Client: The target is a Kazal-like domain-containing protein from Alphaproteobacteria.

Target sequence: MLKGLAGAAVLLLAACSSNGAGDADRVGIPTGETGGMCAGVAGVRCNNDFDYCAMPDGECRGIADAAGTCAKKPEACTRDYRPVCGCDGRTYSNACTAKAAGTSVAAEGPCGS

Starting antibody Fv: VH: QVQLQESGPGLVKPSETLSLTCTVSGFSLDDYALHWVRQAPGKGLEWLGVIYRYYVTHYNTPFTSRLTISVDTSKNQFSLKLSSVTAADTAVYYCARDGDEPFDHWGQGTLVTVSS VL: EIVLTQSPDFQSVTPKEKVTITCRASQSVGYKLHWYQQKPDQSPKLLIKHASTLQSGIPSRFSGSGSGTDFTLTINSLEAEDAATYYCQQAWLVPDTFGQGTKLEIK

Consultant: All structures and changes in binding described here are predictions, not measurements.

Client: Numbering each chain sequentially, with target residues unprefixed, what does H:Arg53→Pro do in CDR-H2?

Consultant: It comes out ahead in the prediction and becomes the running best. Proline keeps the backbone hydrogen bond to the target's Tyr81 and also rests against that residue, while H:Val56 loses contact with it. The added packing, or a stiffer loop, may explain the gain.

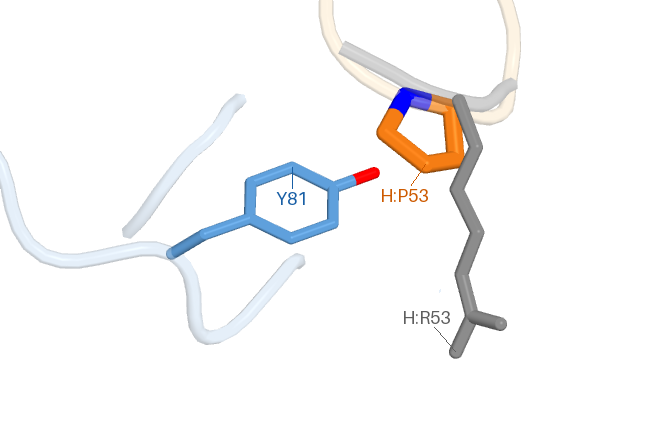
H:Arg53→Pro beside Tyr81, with the old side chain gray, the new one orange and the target blue. The close-ups each come from a single predicted structure, whose polar contacts are dashed; the text counts only contacts that most of the models share.

Client: What about H:Glu101→Asp + L:Trp92→Phe, in CDR-H3 and CDR-L3?

Consultant: Predicted binding is about the same, so neither is kept. H:Asp101 loses the backbone hydrogen bond that glutamate makes to Arg79, suggesting that bond is dispensable. L:Phe92, like tryptophan, lies against Thr78 and pairs its backbone with that of Arg79.

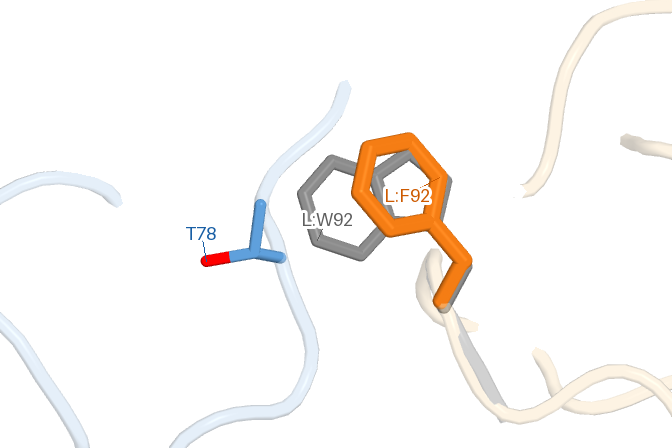
L:Trp92→Phe beside the target's Thr78.

Client: And H:Tyr52→Leu, in CDR-H2?

Consultant: The calculation strongly disfavors it. Tyrosine hydrogen-bonds to the Arg79 backbone and fits against Tyr81 and Ser93. Leucine lacks both the hydroxyl and the flat ring, a plausible cause, although the variant cannot be placed reliably on the target.

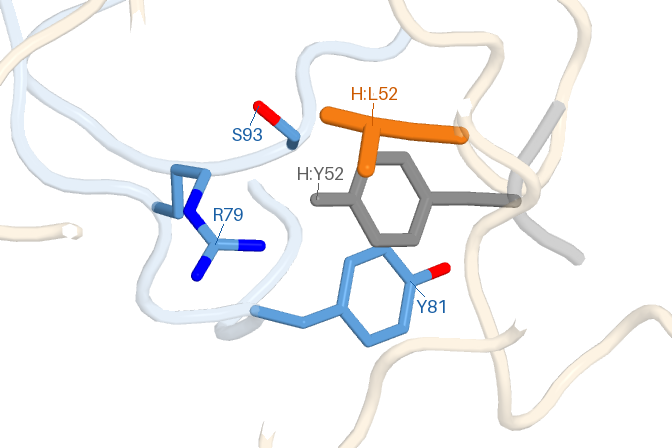
H:Tyr52→Leu with the target's Arg79, Tyr81 and Ser93.

Client: How does H:His35→Trp + H:Pro53→Tyr fare?

Consultant: It falls far behind in the prediction, with no trustworthy model of the complex. In the running best, H:His35 of CDR-H1 hydrogen-bonds to Arg79 and H:Pro53 meets Tyr81. Larger rings may crowd these sites, but neither substitution can be blamed alone.

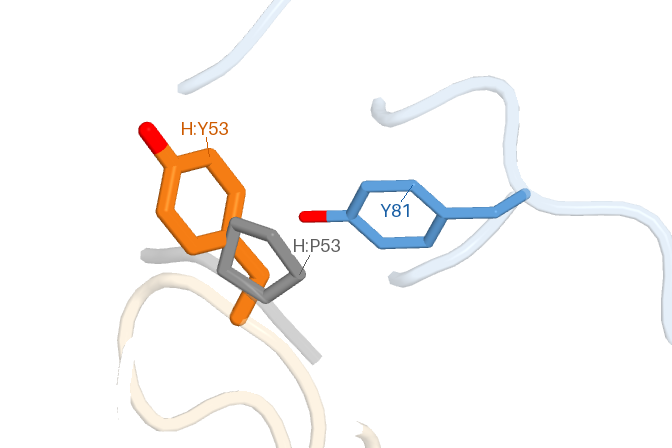
H:Pro53→Tyr beside the target's Tyr81.

Client: What happens with L:Val94→Ile, in CDR-L3?

Consultant: The modelled interface improves greatly, making this the running best. Isoleucine retains the backbone hydrogen bond to Cys77 and the contact with Arg79, and also reaches Thr78. Its extra carbon probably fills space along this target loop. Meanwhile H:His35 settles against Arg79 as L:Ala91 draws away.

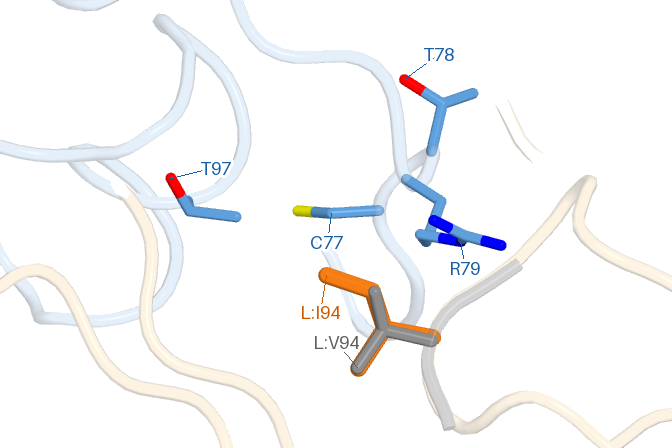
L:Val94→Ile with the target's Cys77, Thr78, Arg79 and Thr97.

Client: And H:Pro53→Met?

Consultant: Predicted binding is weaker, so proline stays. Methionine makes the same kinds of contact with Tyr81, while L:Ala91 replaces H:His35 in packing against Arg79. The local contacts offer no explanation, but proline's advantage over both arginine and methionine fits a benefit from rigidity.

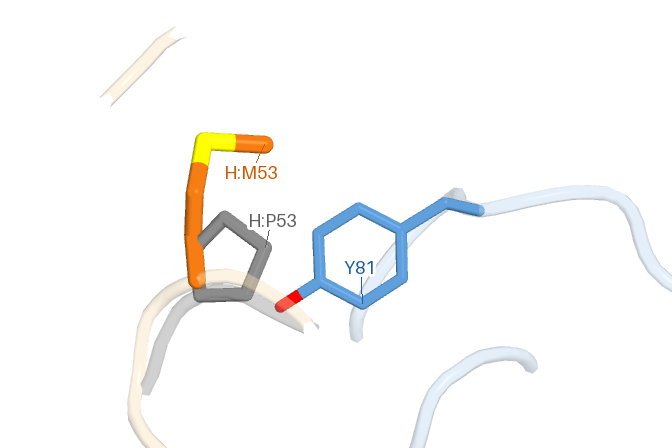
H:Pro53→Met beside the target's Tyr81.

Client: What does H:His58→Tyr do in CDR-H2?

Consultant: It comes out behind in the prediction. Histidine hydrogen-bonds to Ser93 and touches the helix residue Thr97; tyrosine bonds to and presses against both. However, L:Ile94 loses Thr78, and H:His35 loses its packing against Arg79. Extra local contacts may come at the expense of the neighboring fit.

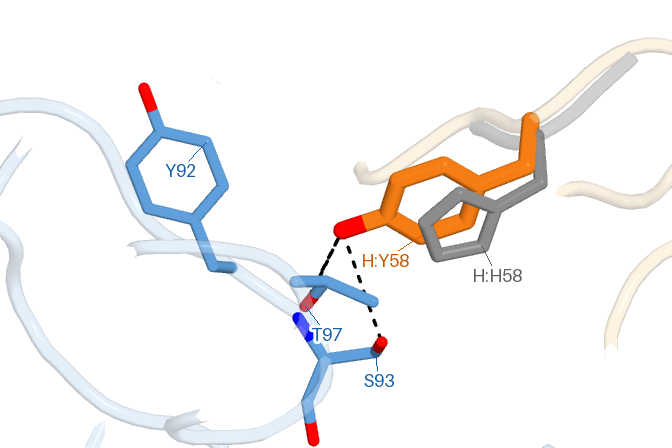
H:His58→Tyr with the target's Tyr92, Ser93 and Thr97.

Client: What about L:Trp92→Phe by itself?

Consultant: The modelled interaction is essentially unchanged in strength, and the running best stands. The binder shifts position, yet the Thr78 contact and the backbone bond to Arg79 persist. Either aromatic side chain appears adequate.

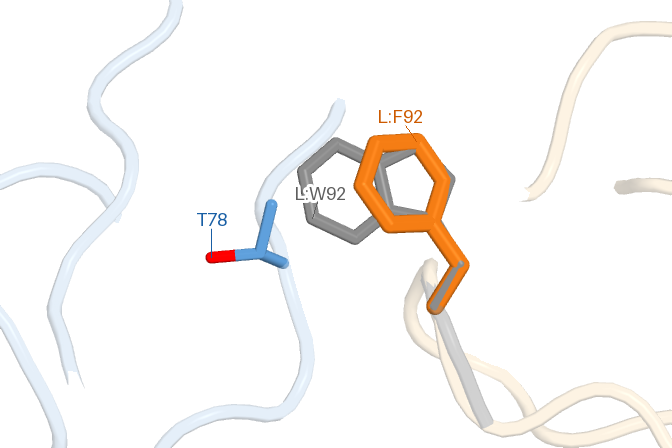
L:Trp92→Phe near the target's Thr78, with the old binder overlaid on the new pose.

Client: And L:Asp96→Leu, in CDR-L3?

Consultant: The modelled interaction gets weaker. Leucine still lies against Arg79 but cannot form aspartate's salt bridge, and H:His35 loses both its hydrogen bond and its packing there. The arginine's positive charge is probably less well compensated.

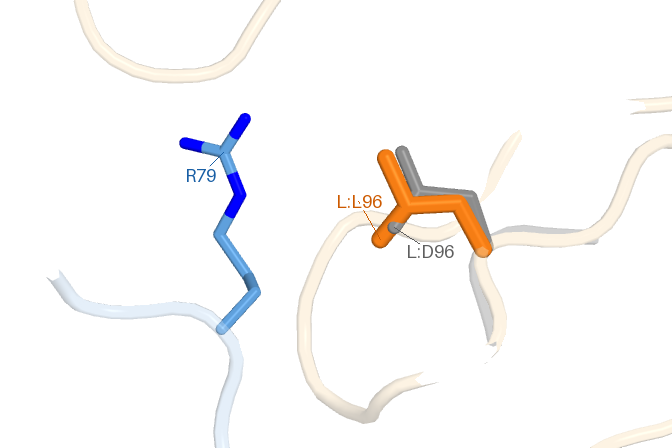
L:Asp96→Leu beside the target's Arg79.

Client: How about H:Tyr52→Asp + L:Ala91→Ser?

Consultant: The pair is heavily disfavored by the calculation, and its position on the target is uncertain. L:Ala91, in CDR-L3, only grazes Arg79, whereas H:Tyr52 engages Arg79, Tyr81 and Ser93. Losing the tyrosine is a plausible cause given the earlier leucine result, but this step does not isolate it.

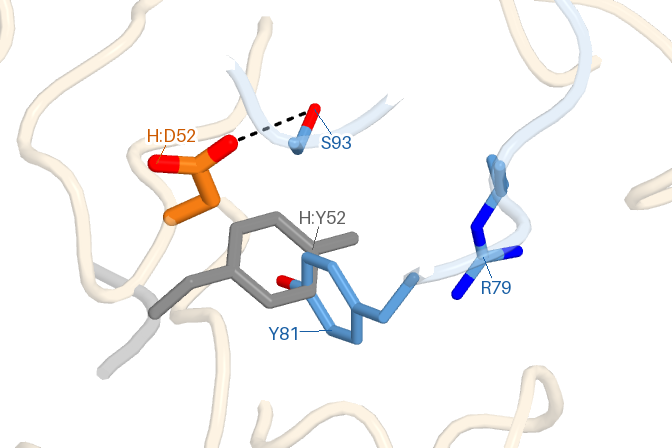
H:Tyr52→Asp with the target's Arg79, Tyr81 and Ser93.

Client: What comes of L:Asp96→Ala?

Consultant: Predicted binding is much weaker. Alanine gives up the salt bridge and nearly all contact with Arg79, while L:Ala91 gains packing there and H:His35 loses it. Leucine at least preserves contact, suggesting that both charge and filled space matter.

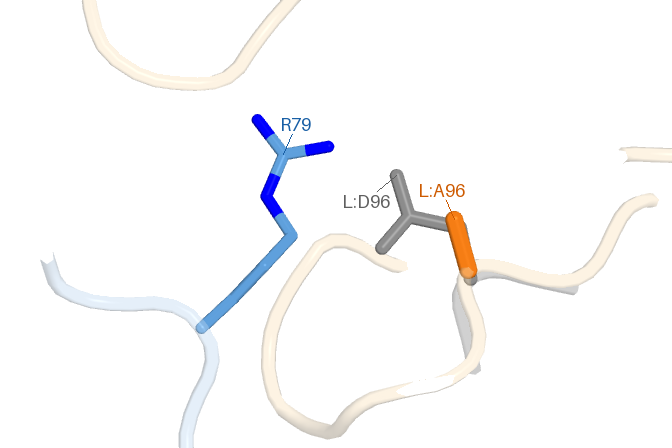
L:Asp96→Ala beside the target's Arg79.

Client: And H:Asp98→Glu + L:Tyr31→Asn, in CDR-H3 and CDR-L1?

Consultant: The calculation favors the pair, and both join the running best. H:Glu98 keeps the salt bridge to Arg79 with a longer side chain. Arg79 gains another hydrogen bond from H:Tyr52, but loses its bond to the H:Glu101 backbone and most contact with H:His35. Neither L:Tyr31 nor L:Asn31 touches the target steadily. Glutamate's reach may reorganize the site, though the credit cannot be divided.

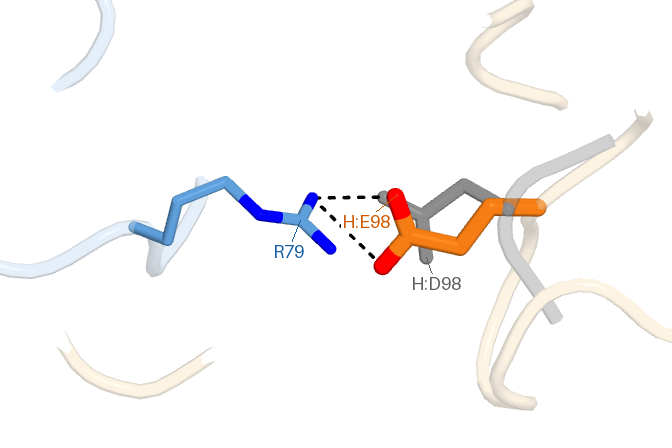
H:Asp98→Glu beside the target's Arg79.

Client: What does L:Asp96→Lys do?

Consultant: It lands far behind in the prediction, and no dependable binding geometry emerges. A positive side chain replaces a salt-bridge partner of Arg79, so repulsion is a likely reason.

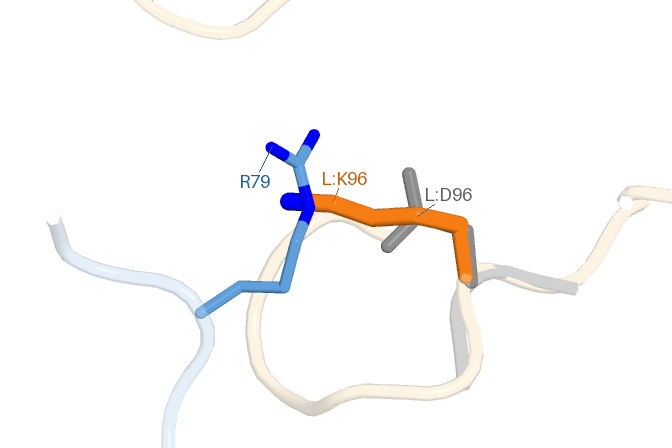
L:Asp96→Lys near the target's Arg79, with the variant overlaid on the earlier design's pose.

Client: And H:His35→Tyr?

Consultant: The modelled interface deteriorates sharply. Histidine now only brushes Arg79, whereas tyrosine hydrogen-bonds to it and leans against it. H:Glu101 and L:Ala91 regain contact with Arg79, but H:Tyr52 loses its added bond. These contacts do not readily explain so large a drop; the bigger ring may disturb how the arginine sits.

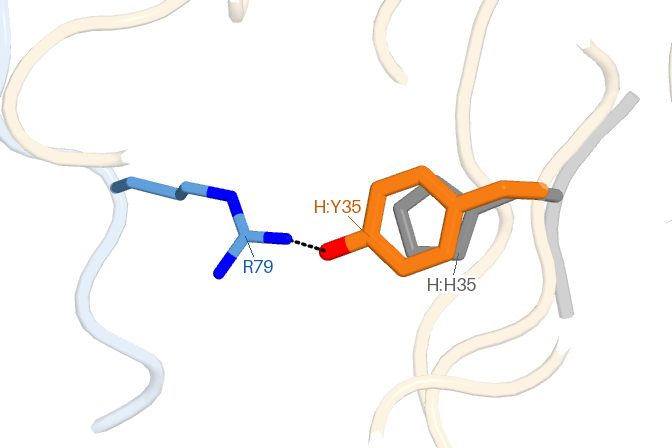
H:His35→Tyr beside the target's Arg79.

Client: What about H:Tyr54→Asp + H:Glu98→Asp?

Consultant: Predicted binding weakens, so neither is kept. In CDR-H2, H:Asp54 retains tyrosine's contact with Pro110 and adds a hydrogen bond to Tyr81. H:Asp98 still forms the salt bridge, but Arg79 trades its added H:Tyr52 bond for the one to H:Glu101. That fits a role for glutamate's length, although losing the aromatic ring could also matter.

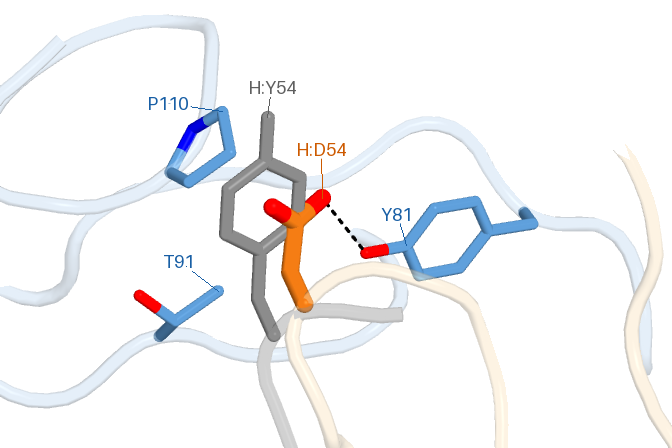
H:Tyr54→Asp with the target's Tyr81, Thr91 and Pro110.

Client: Which design is best overall?

Consultant: The one carrying H:Arg53→Pro + H:Asp98→Glu + L:Tyr31→Asn + L:Val94→Ile. Its predicted binding is much stronger than the starting design's, and its interface is modelled with confidence.

Final sequence: VH: QVQLQESGPGLVKPSETLSLTCTVSGFSLDDYALHWVRQAPGKGLEWLGVIYPYYVTHYNTPFTSRLTISVDTSKNQFSLKLSSVTAADTAVYYCAREGDEPFDHWGQGTLVTVSS VL: EIVLTQSPDFQSVTPKEKVTITCRASQSVGNKLHWYQQKPDQSPKLLIKHASTLQSGIPSRFSGSGSGTDFTLTINSLEAEDAATYYCQQAWLIPDTFGQGTKLEIK

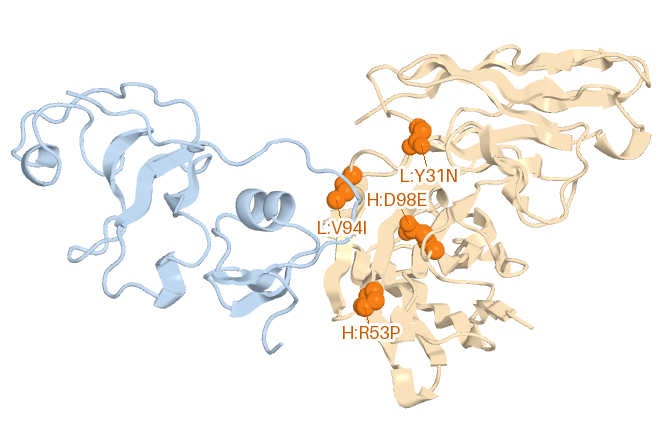
The final complex, with the target pale blue, the binder pale orange and the substituted side chains as orange spheres.

Client: What does this target want from a binder?

Consultant: The predictions favor a site built around the target's Arg79, with the acids L:Asp96 and H:Glu98 balancing its charge and H:Tyr52 supplying hydrogen bonds and a ring against Tyr81 and Ser93. CDR-L3 pairs its backbone with Cys77 and Arg79, while hydrophobic L:Ile94, L:Leu93 and either L:Trp92 or L:Phe92 cover Thr78. In CDR-H2, the predictions prefer rigid H:Pro53 beside Tyr81 and H:His58 beside Ser93 and Thr97, with H:Tyr54 and H:Val56 extending the contact surface.

They disfavor removing or reversing the charge of L:Asp96, replacing H:Tyr52 with a smaller nonaromatic residue, and putting larger rings in place of H:His35 or H:His58, even where those rings add contacts.